Engineer: The target is UPF0102 protein DBX45_01420, from an Oscillospiraceae bacterium.

Target sequence: MKDKAAEFITPEEQAKHKRAVGADGETAACELLGKKGYEITARNYRAGRGEIDIIARSERHIVFVEVKTRTAGTLIQGAAAVDRGKRRSIIACARQYLDTHQLDLYPRFDVIEVYTQDGSVIEINHIENAFDGRGRPTV

Starting minibinder sequence: MLLAIFLSALKFLNGSEAIIFYPYFYFASAFFSDDDDDDDDDEDFRRDKKEALEKFLKAAEKILKRQ

The two are predicted to dock like this:
Amino acid sequence: MKDKAAEFITPEEQAKHKRAVGADGETAACELLGKKGYEITARNYRAGRGEIDIIARSERHIVFVEVKTRTAGTLIQGAAAVDRGKRRSIIACARQYLDTHQLDLYPRFDVIEVYTQDGSVIEINHIENAFDGRGRPTV
Amino acid sequence: MLLAIFLSALKFLNGSEAIIFYPYFYFASAFFSDDDDDDDDDEDFRRDKKEALEKFLKAAEKILKRQ
Repeated sequence: MKDKAAEFITPEEQAKHKRAVGADGETAACELLGKKGYEITARNYRAGRGEIDIIARSERHIVFVEVKTRTAGTLIQGAAAVDRGKRRSIIACARQYLDTHQLDLYPRFDVIEVYTQDGSVIEINHIENAFDGRGRPTV
Repeated sequence: MLLAIFLSALKFLNGSEAIIFYPYFYFASAFFSDDDDDDDDDEDFRRDKKEALEKFLKAAEKILKRQ
């Protein structure tokens, strides 16, 4: 009767408060891009019916990035790329961005997968050229 | 046809102008993609494709009118 191991559950609540501060996948993706030499030109850009999480540039490319945050260890095998409807909305949004900014840069669409555990980022996977301007996955 | 129009317009552009123009062709070419995900009832997508084509043709027309 003195065994309280089964009643020892409150750590999850305390971890939840700490995790909310440390698990911003979009910020982690921006830091990765900065380390790779990209310049972040916009975050959460909205145009028409779409939104793009990160827009970044390099010397030759303007890159439209979708950030997917995932909890480590519980992911379904063969997790799909950005679904077709989302790809289409990103492409429409990117088209409007380029129409209004007139850049001499080649467009590219990337996905950054951010894996979190216990409120911390533990792995980041940057998939360059994840789909093309027609909305087709390239892999 | 889009490629021929694109190449014709390129004759009047320097390198930087060509790169600025390229996205119009890049997005318009989606109308001729065989990625037929059988989503013909997606009105937003159809509108986006038509708009992209129209913008490409207008941009190309402006360039070609320099004739």

Analyst: Every structure and outcome here is a computed prediction, not an experimental measurement.

Engineer: The first trial is K11P, in the binder's first helix, where K11 makes no stable contact with the target. What happens?

Analyst: Predicted binding is about the same, so the starting sequence remains the working design. P11 also stays clear of the target. Contacts shift in the second helix, where the binder's S16 loses its hydrogen bond to the target's D104, but with no apparent net effect.

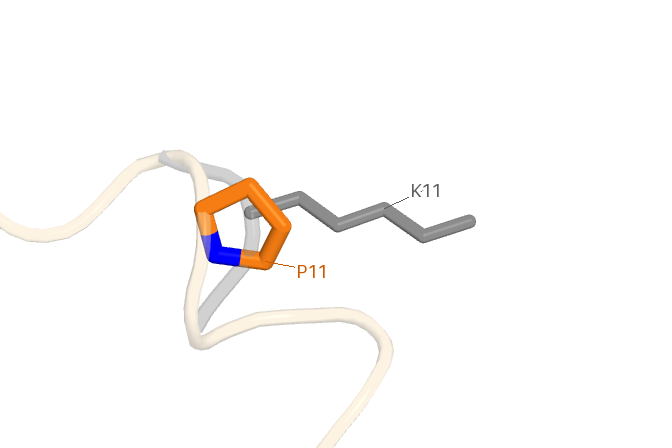
K11P, with the old binder overlaid on the new pose, the old side chain gray and the new one orange; target residues, blue in these close-ups, are too distant to appear. Only one of the repeated predictions is pictured each time, with dashes for its possible hydrogen bonds; the text follows the consensus of the predictions, so the two can differ.

Engineer: What about D37Y, in the binder's acidic loop? D37 has no regular partner on the target.

Analyst: It makes little difference to predicted binding and is not kept. The tyrosine finds no partner either, which probably explains why swapping a charge for a ring matters so little.

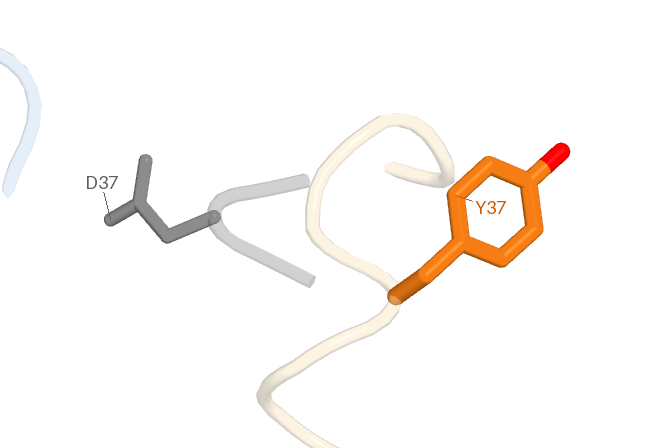
D37Y, with the old binder overlaid on the new pose and no target residue near enough to draw.

Engineer: In the binder's second helix, Y24 hydrogen-bonds to the target's D99. How does Y24K fare?

Analyst: It is predicted to bind far worse, and no reliable bound structure emerges. Lysine could in principle pair with aspartate, so the result suggests that the tyrosine's ring or hydroxyl supplies something a flexible positive side chain cannot.

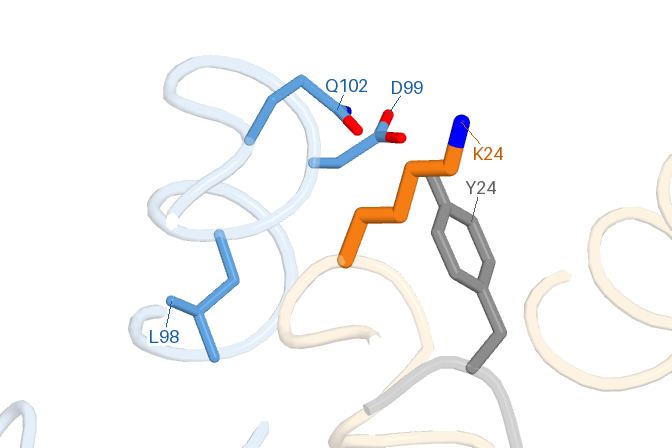
Y24K placed on the earlier design's pose, beside the target's L98, D99 and Q102.

Engineer: Suppose Y24K comes with D44E. D44, in the binder's third helix, rests against the target's R49.

Analyst: The pair is predicted to weaken binding greatly, again leaving the pose uncertain. Y24K does that by itself, so all we learn about the longer acid is that it offers no rescue.

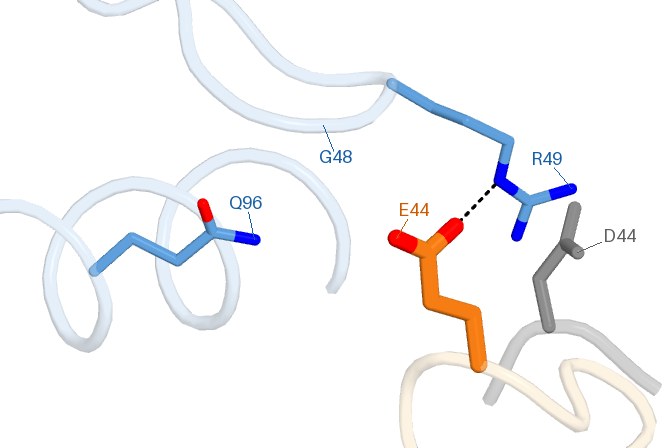
D44E, with the target's G48, R49 and Q96.

Engineer: Next is K55S, in the third helix. K55 lies against the target's D99 and forms a salt bridge with it, while also sitting near the target's R95.

Analyst: This is predicted to improve binding, and K55S enters the working design. Serine makes no consistent contact in this model. Relieving repulsion from R95 plausibly outweighs losing the salt bridge, even though the binder's R47 now approaches another positive residue, the target's R49.

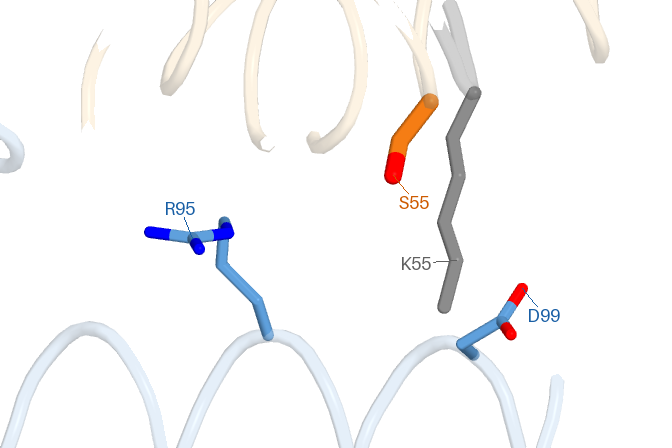
K55S, with the target's R95 and D99.

Engineer: And P23N? That second-helix proline sits against the target's L98 and P107.

Analyst: The variant is predicted to bind better, so P23N is carried forward too. N23 keeps the P107 contact and hydrogen-bonds to the backbone of the target's L105, which proline's side chain cannot do. Removing a proline may also ease strain in the helix. Elsewhere, the binder's F27 gains contact with the target's A94, and the binder's D48 with the target's A92.

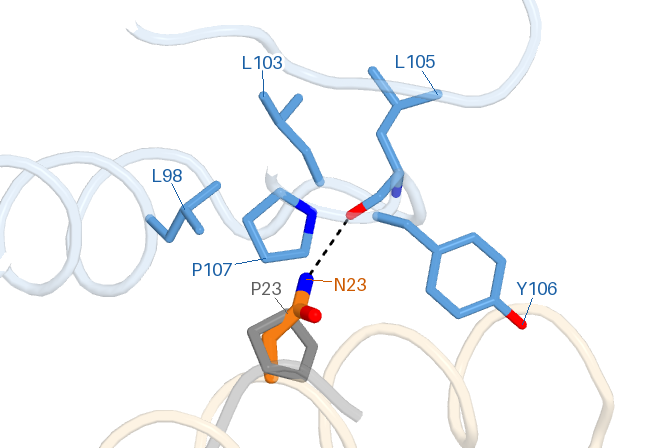
P23N, with the target's L98, L103, L105, Y106 and P107.

Engineer: One turn earlier, the binder's I19 nestles against the target's D104, L105 and Y106. What does I19M do?

Analyst: It is predicted to impair binding and is dropped. Methionine touches the same residues, so its contacts do not explain the loss, although the binder's neighboring I20 slips off the target's L103. Perhaps the stiffer, branched isoleucine holds this stretch in place better.

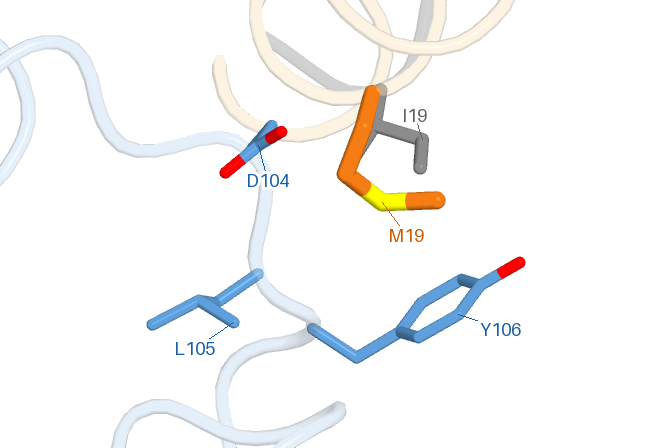
I19M, with the target's D104, L105 and Y106.

Engineer: Now Y22L with F31Y, both in the second helix. Y22 leans on the target's Y106, and F31 only grazes the target's I91.

Analyst: Together they are predicted to strengthen binding, and both join the working design. L22 just brushes Y106, Y31 has no lasting contact, and the binder's S55 gains a hydrogen bond to the target's D99. The local contacts offer no clear explanation, and neither mutation can be credited alone.

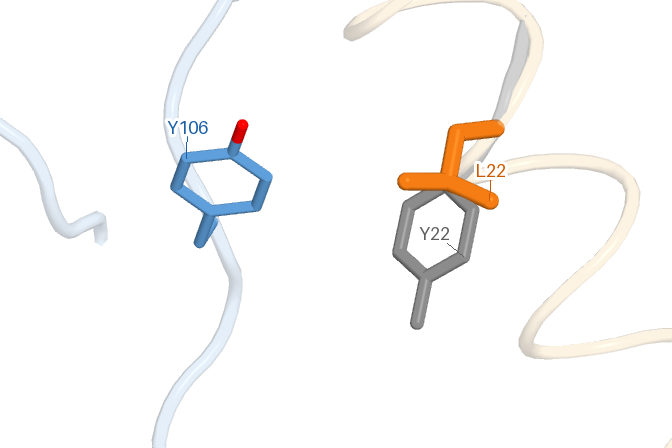
Y22L, with the target's Y106.

Engineer: The next trial combines D35E and S55T. The binder's loop residue D35 forms a salt bridge with the target's R136, and S55 now hydrogen-bonds to the target's R95 and D99.

Analyst: That combination is predicted to bind worse, so neither stays. E35 keeps the salt bridge, whereas T55 hardly reaches R95 or D99. Threonine's extra methyl may misplace the hydroxyl, but the longer acid could share the blame.

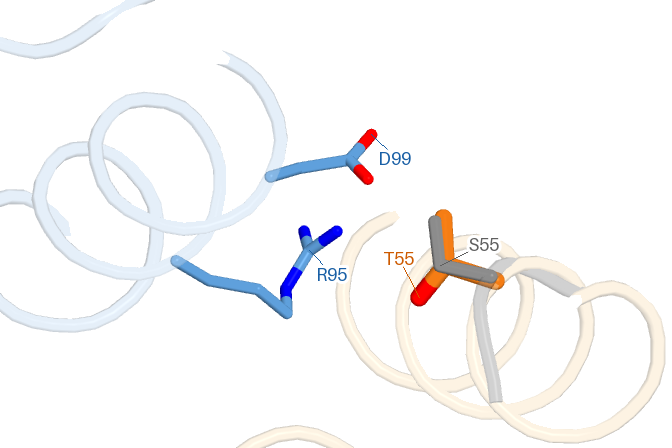
S55T, with the target's R95 and D99.

Engineer: What about I20R? In the second helix, I20 fits against the target's Q102, L103 and D104.

Analyst: Binding is predicted to weaken sharply, and isoleucine stays. R20 makes attractive contacts, a hydrogen bond to Q102 and a salt bridge with D104. However, the binder's Y24 loses its own hydrogen bond to Q102 and its packing against the target's D99. The larger side chain seems to gain its contacts at a neighbor's expense.

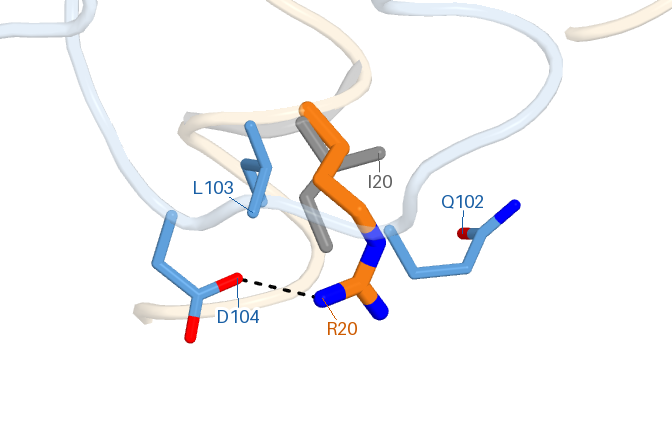
I20R, with the target's Q102, L103 and D104.

Engineer: Farther along that helix, A30 touches the target's R134. How does A30D turn out?

Analyst: It is predicted to impair binding and is set aside. D30 forms no salt bridge with the arginine, or any other steady contact, and the binder's F27 loses touch with the target's A94 and P107. Alanine's methyl probably suits this spot better, and aspartate is also less favorable in a helix.

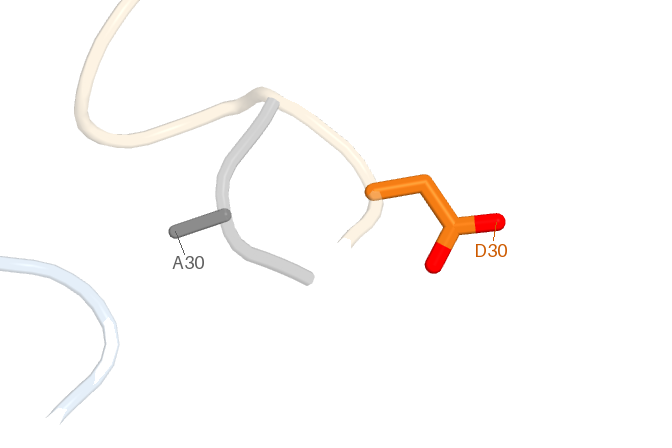
A30D, with the old binder overlaid on the new pose and no target residue within drawing range.

Engineer: Then F27A with D42E. The binder's F27 sits among the target's I91, A94, R95, L98, P107 and F109, while D42, in the binder's loop, skims the target's R88.

Analyst: This variant is predicted to bind much worse, with no dependable pose, and is not kept. Removing a large ring from a mostly hydrophobic pocket is the likelier cause, though the trial does not separate it from D42E.

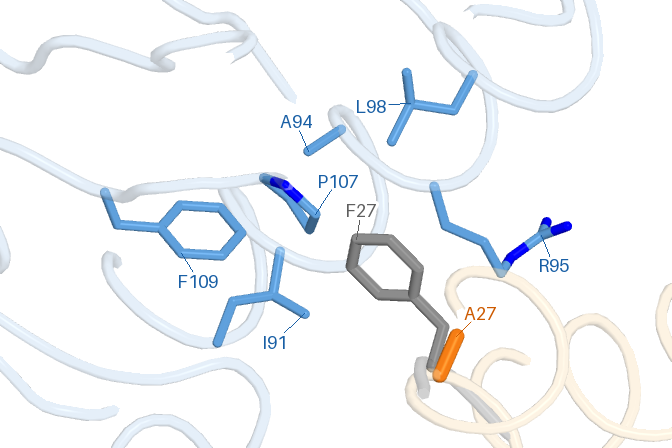
F27A placed on the earlier design's pose, among the target's I91, A94, R95, L98, P107 and F109.

Engineer: In the third helix, R47 lies near the like-charged R49 of the target, and E51 forms a salt bridge with the target's R95. What do R47L and E51D do together?

Analyst: They are predicted to weaken binding, so the working design stands. L47 makes no regular contact, removing the apparent repulsion, and D51 keeps the salt bridge. Yet the binder's Y24, F27 and D48 each lose some packing. The shorter acid might pull the helix out of position, but either mutation could be responsible.

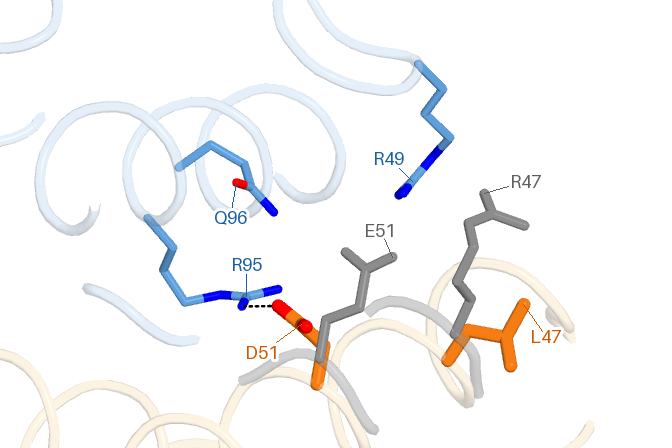
R47L and E51D, with the target's R49, R95 and Q96.

Engineer: How about I19Y with Y24N? I19 still contacts the target's D104, L105 and Y106. Y24 rests on the target's D99 and hydrogen-bonds to it and to Q102.

Analyst: The pair is predicted to impair binding severely, no convincing pose is found, and both are discarded. Tyrosine may be too bulky at 19, and asparagine too short to replace the ring at 24. Both positions have been sensitive to other substitutions, so the cause stays open.

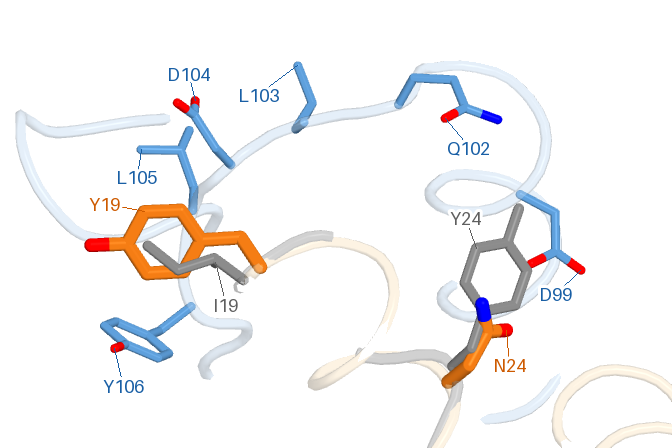
I19Y and Y24N, with the target's D99, Q102, L103, D104, L105 and Y106.

Engineer: And D48E, in the third helix? D48 forms a salt bridge with the target's R49 and touches the target's A92.

Analyst: Despite keeping the charge, it is predicted to bind worse and is left out. E48 still touches A92 but switches its salt bridge to the target's R95, while the binder's S55 loses its hydrogen bonds to R95 and the target's D99. The extra length apparently sends the acid to an arginine that already has partners.

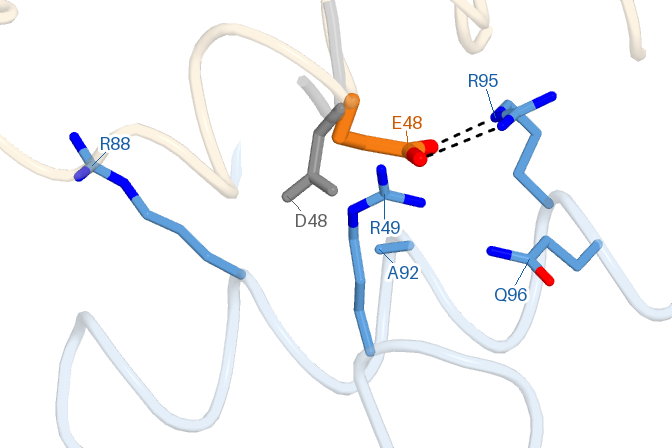
D48E, with the target's R49, R88, A92, R95 and Q96.

Engineer: What happens with I20Y, replacing the isoleucine that lies against the target's Q102, L103 and D104?

Analyst: It is predicted to weaken binding greatly. Of those contacts, Y20 retains only Q102. As with I20R, the binder's Y24 loses its hydrogen bond to Q102, and the binder's F27 its contact with the target's A94. Since a charged and an aromatic replacement do similar damage, size or shape is the likely problem.

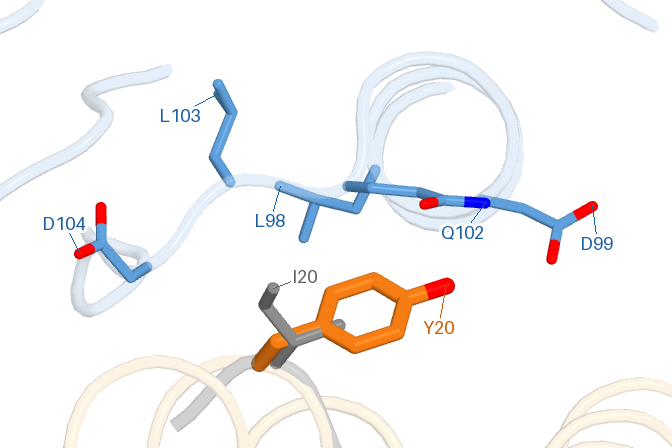
I20Y, with the target's L98, D99, Q102, L103 and D104.

Engineer: Which design comes out best overall?

Analyst: The one carrying Y22L, P23N, F31Y and K55S. It is predicted to bind far better than the start, with a confidently modelled interface.

Final sequence: MLLAIFLSALKFLNGSEAIIFLNYFYFASAYFSDDDDDDDDDEDFRRDKKEALESFLKAAEKILKRQ

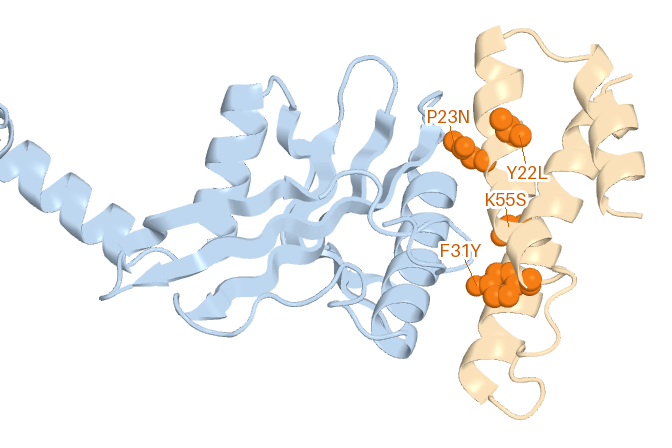
The final complex, with the target pale blue, the binder pale orange and the side chains that differ from the start as orange spheres.

Engineer: So what does this target want from a binder?

Analyst: Along the binder's second helix, the predictions favor compact, branched hydrophobic residues at 19 and 20 against the target's Q102 to Y106 stretch, asparagine at 23 to reach the target's backbone, and tyrosine at 24 for the target's D99 and Q102. They also favor keeping phenylalanine at 27 in the hydrophobic pocket and alanine at 30. Leucine at 22 and tyrosine at 31 are supported only as a pair.

In the binder's loop and third helix, the modelled interface pairs acids with target arginines: D35 with R136, D39 with R84 and R88, D48 with R49, and E51 with R95. A small serine suits binder position 55, while positions 11 and 37 appear tolerant.

The predictions argue against bulky side chains at 20, replacing the tyrosine at 24, aspartate at 30, a longer acid at 48 and lysine beside the target's R95. Here, a new salt bridge is a poor trade if it disturbs the neighboring packing and hydrogen bonds.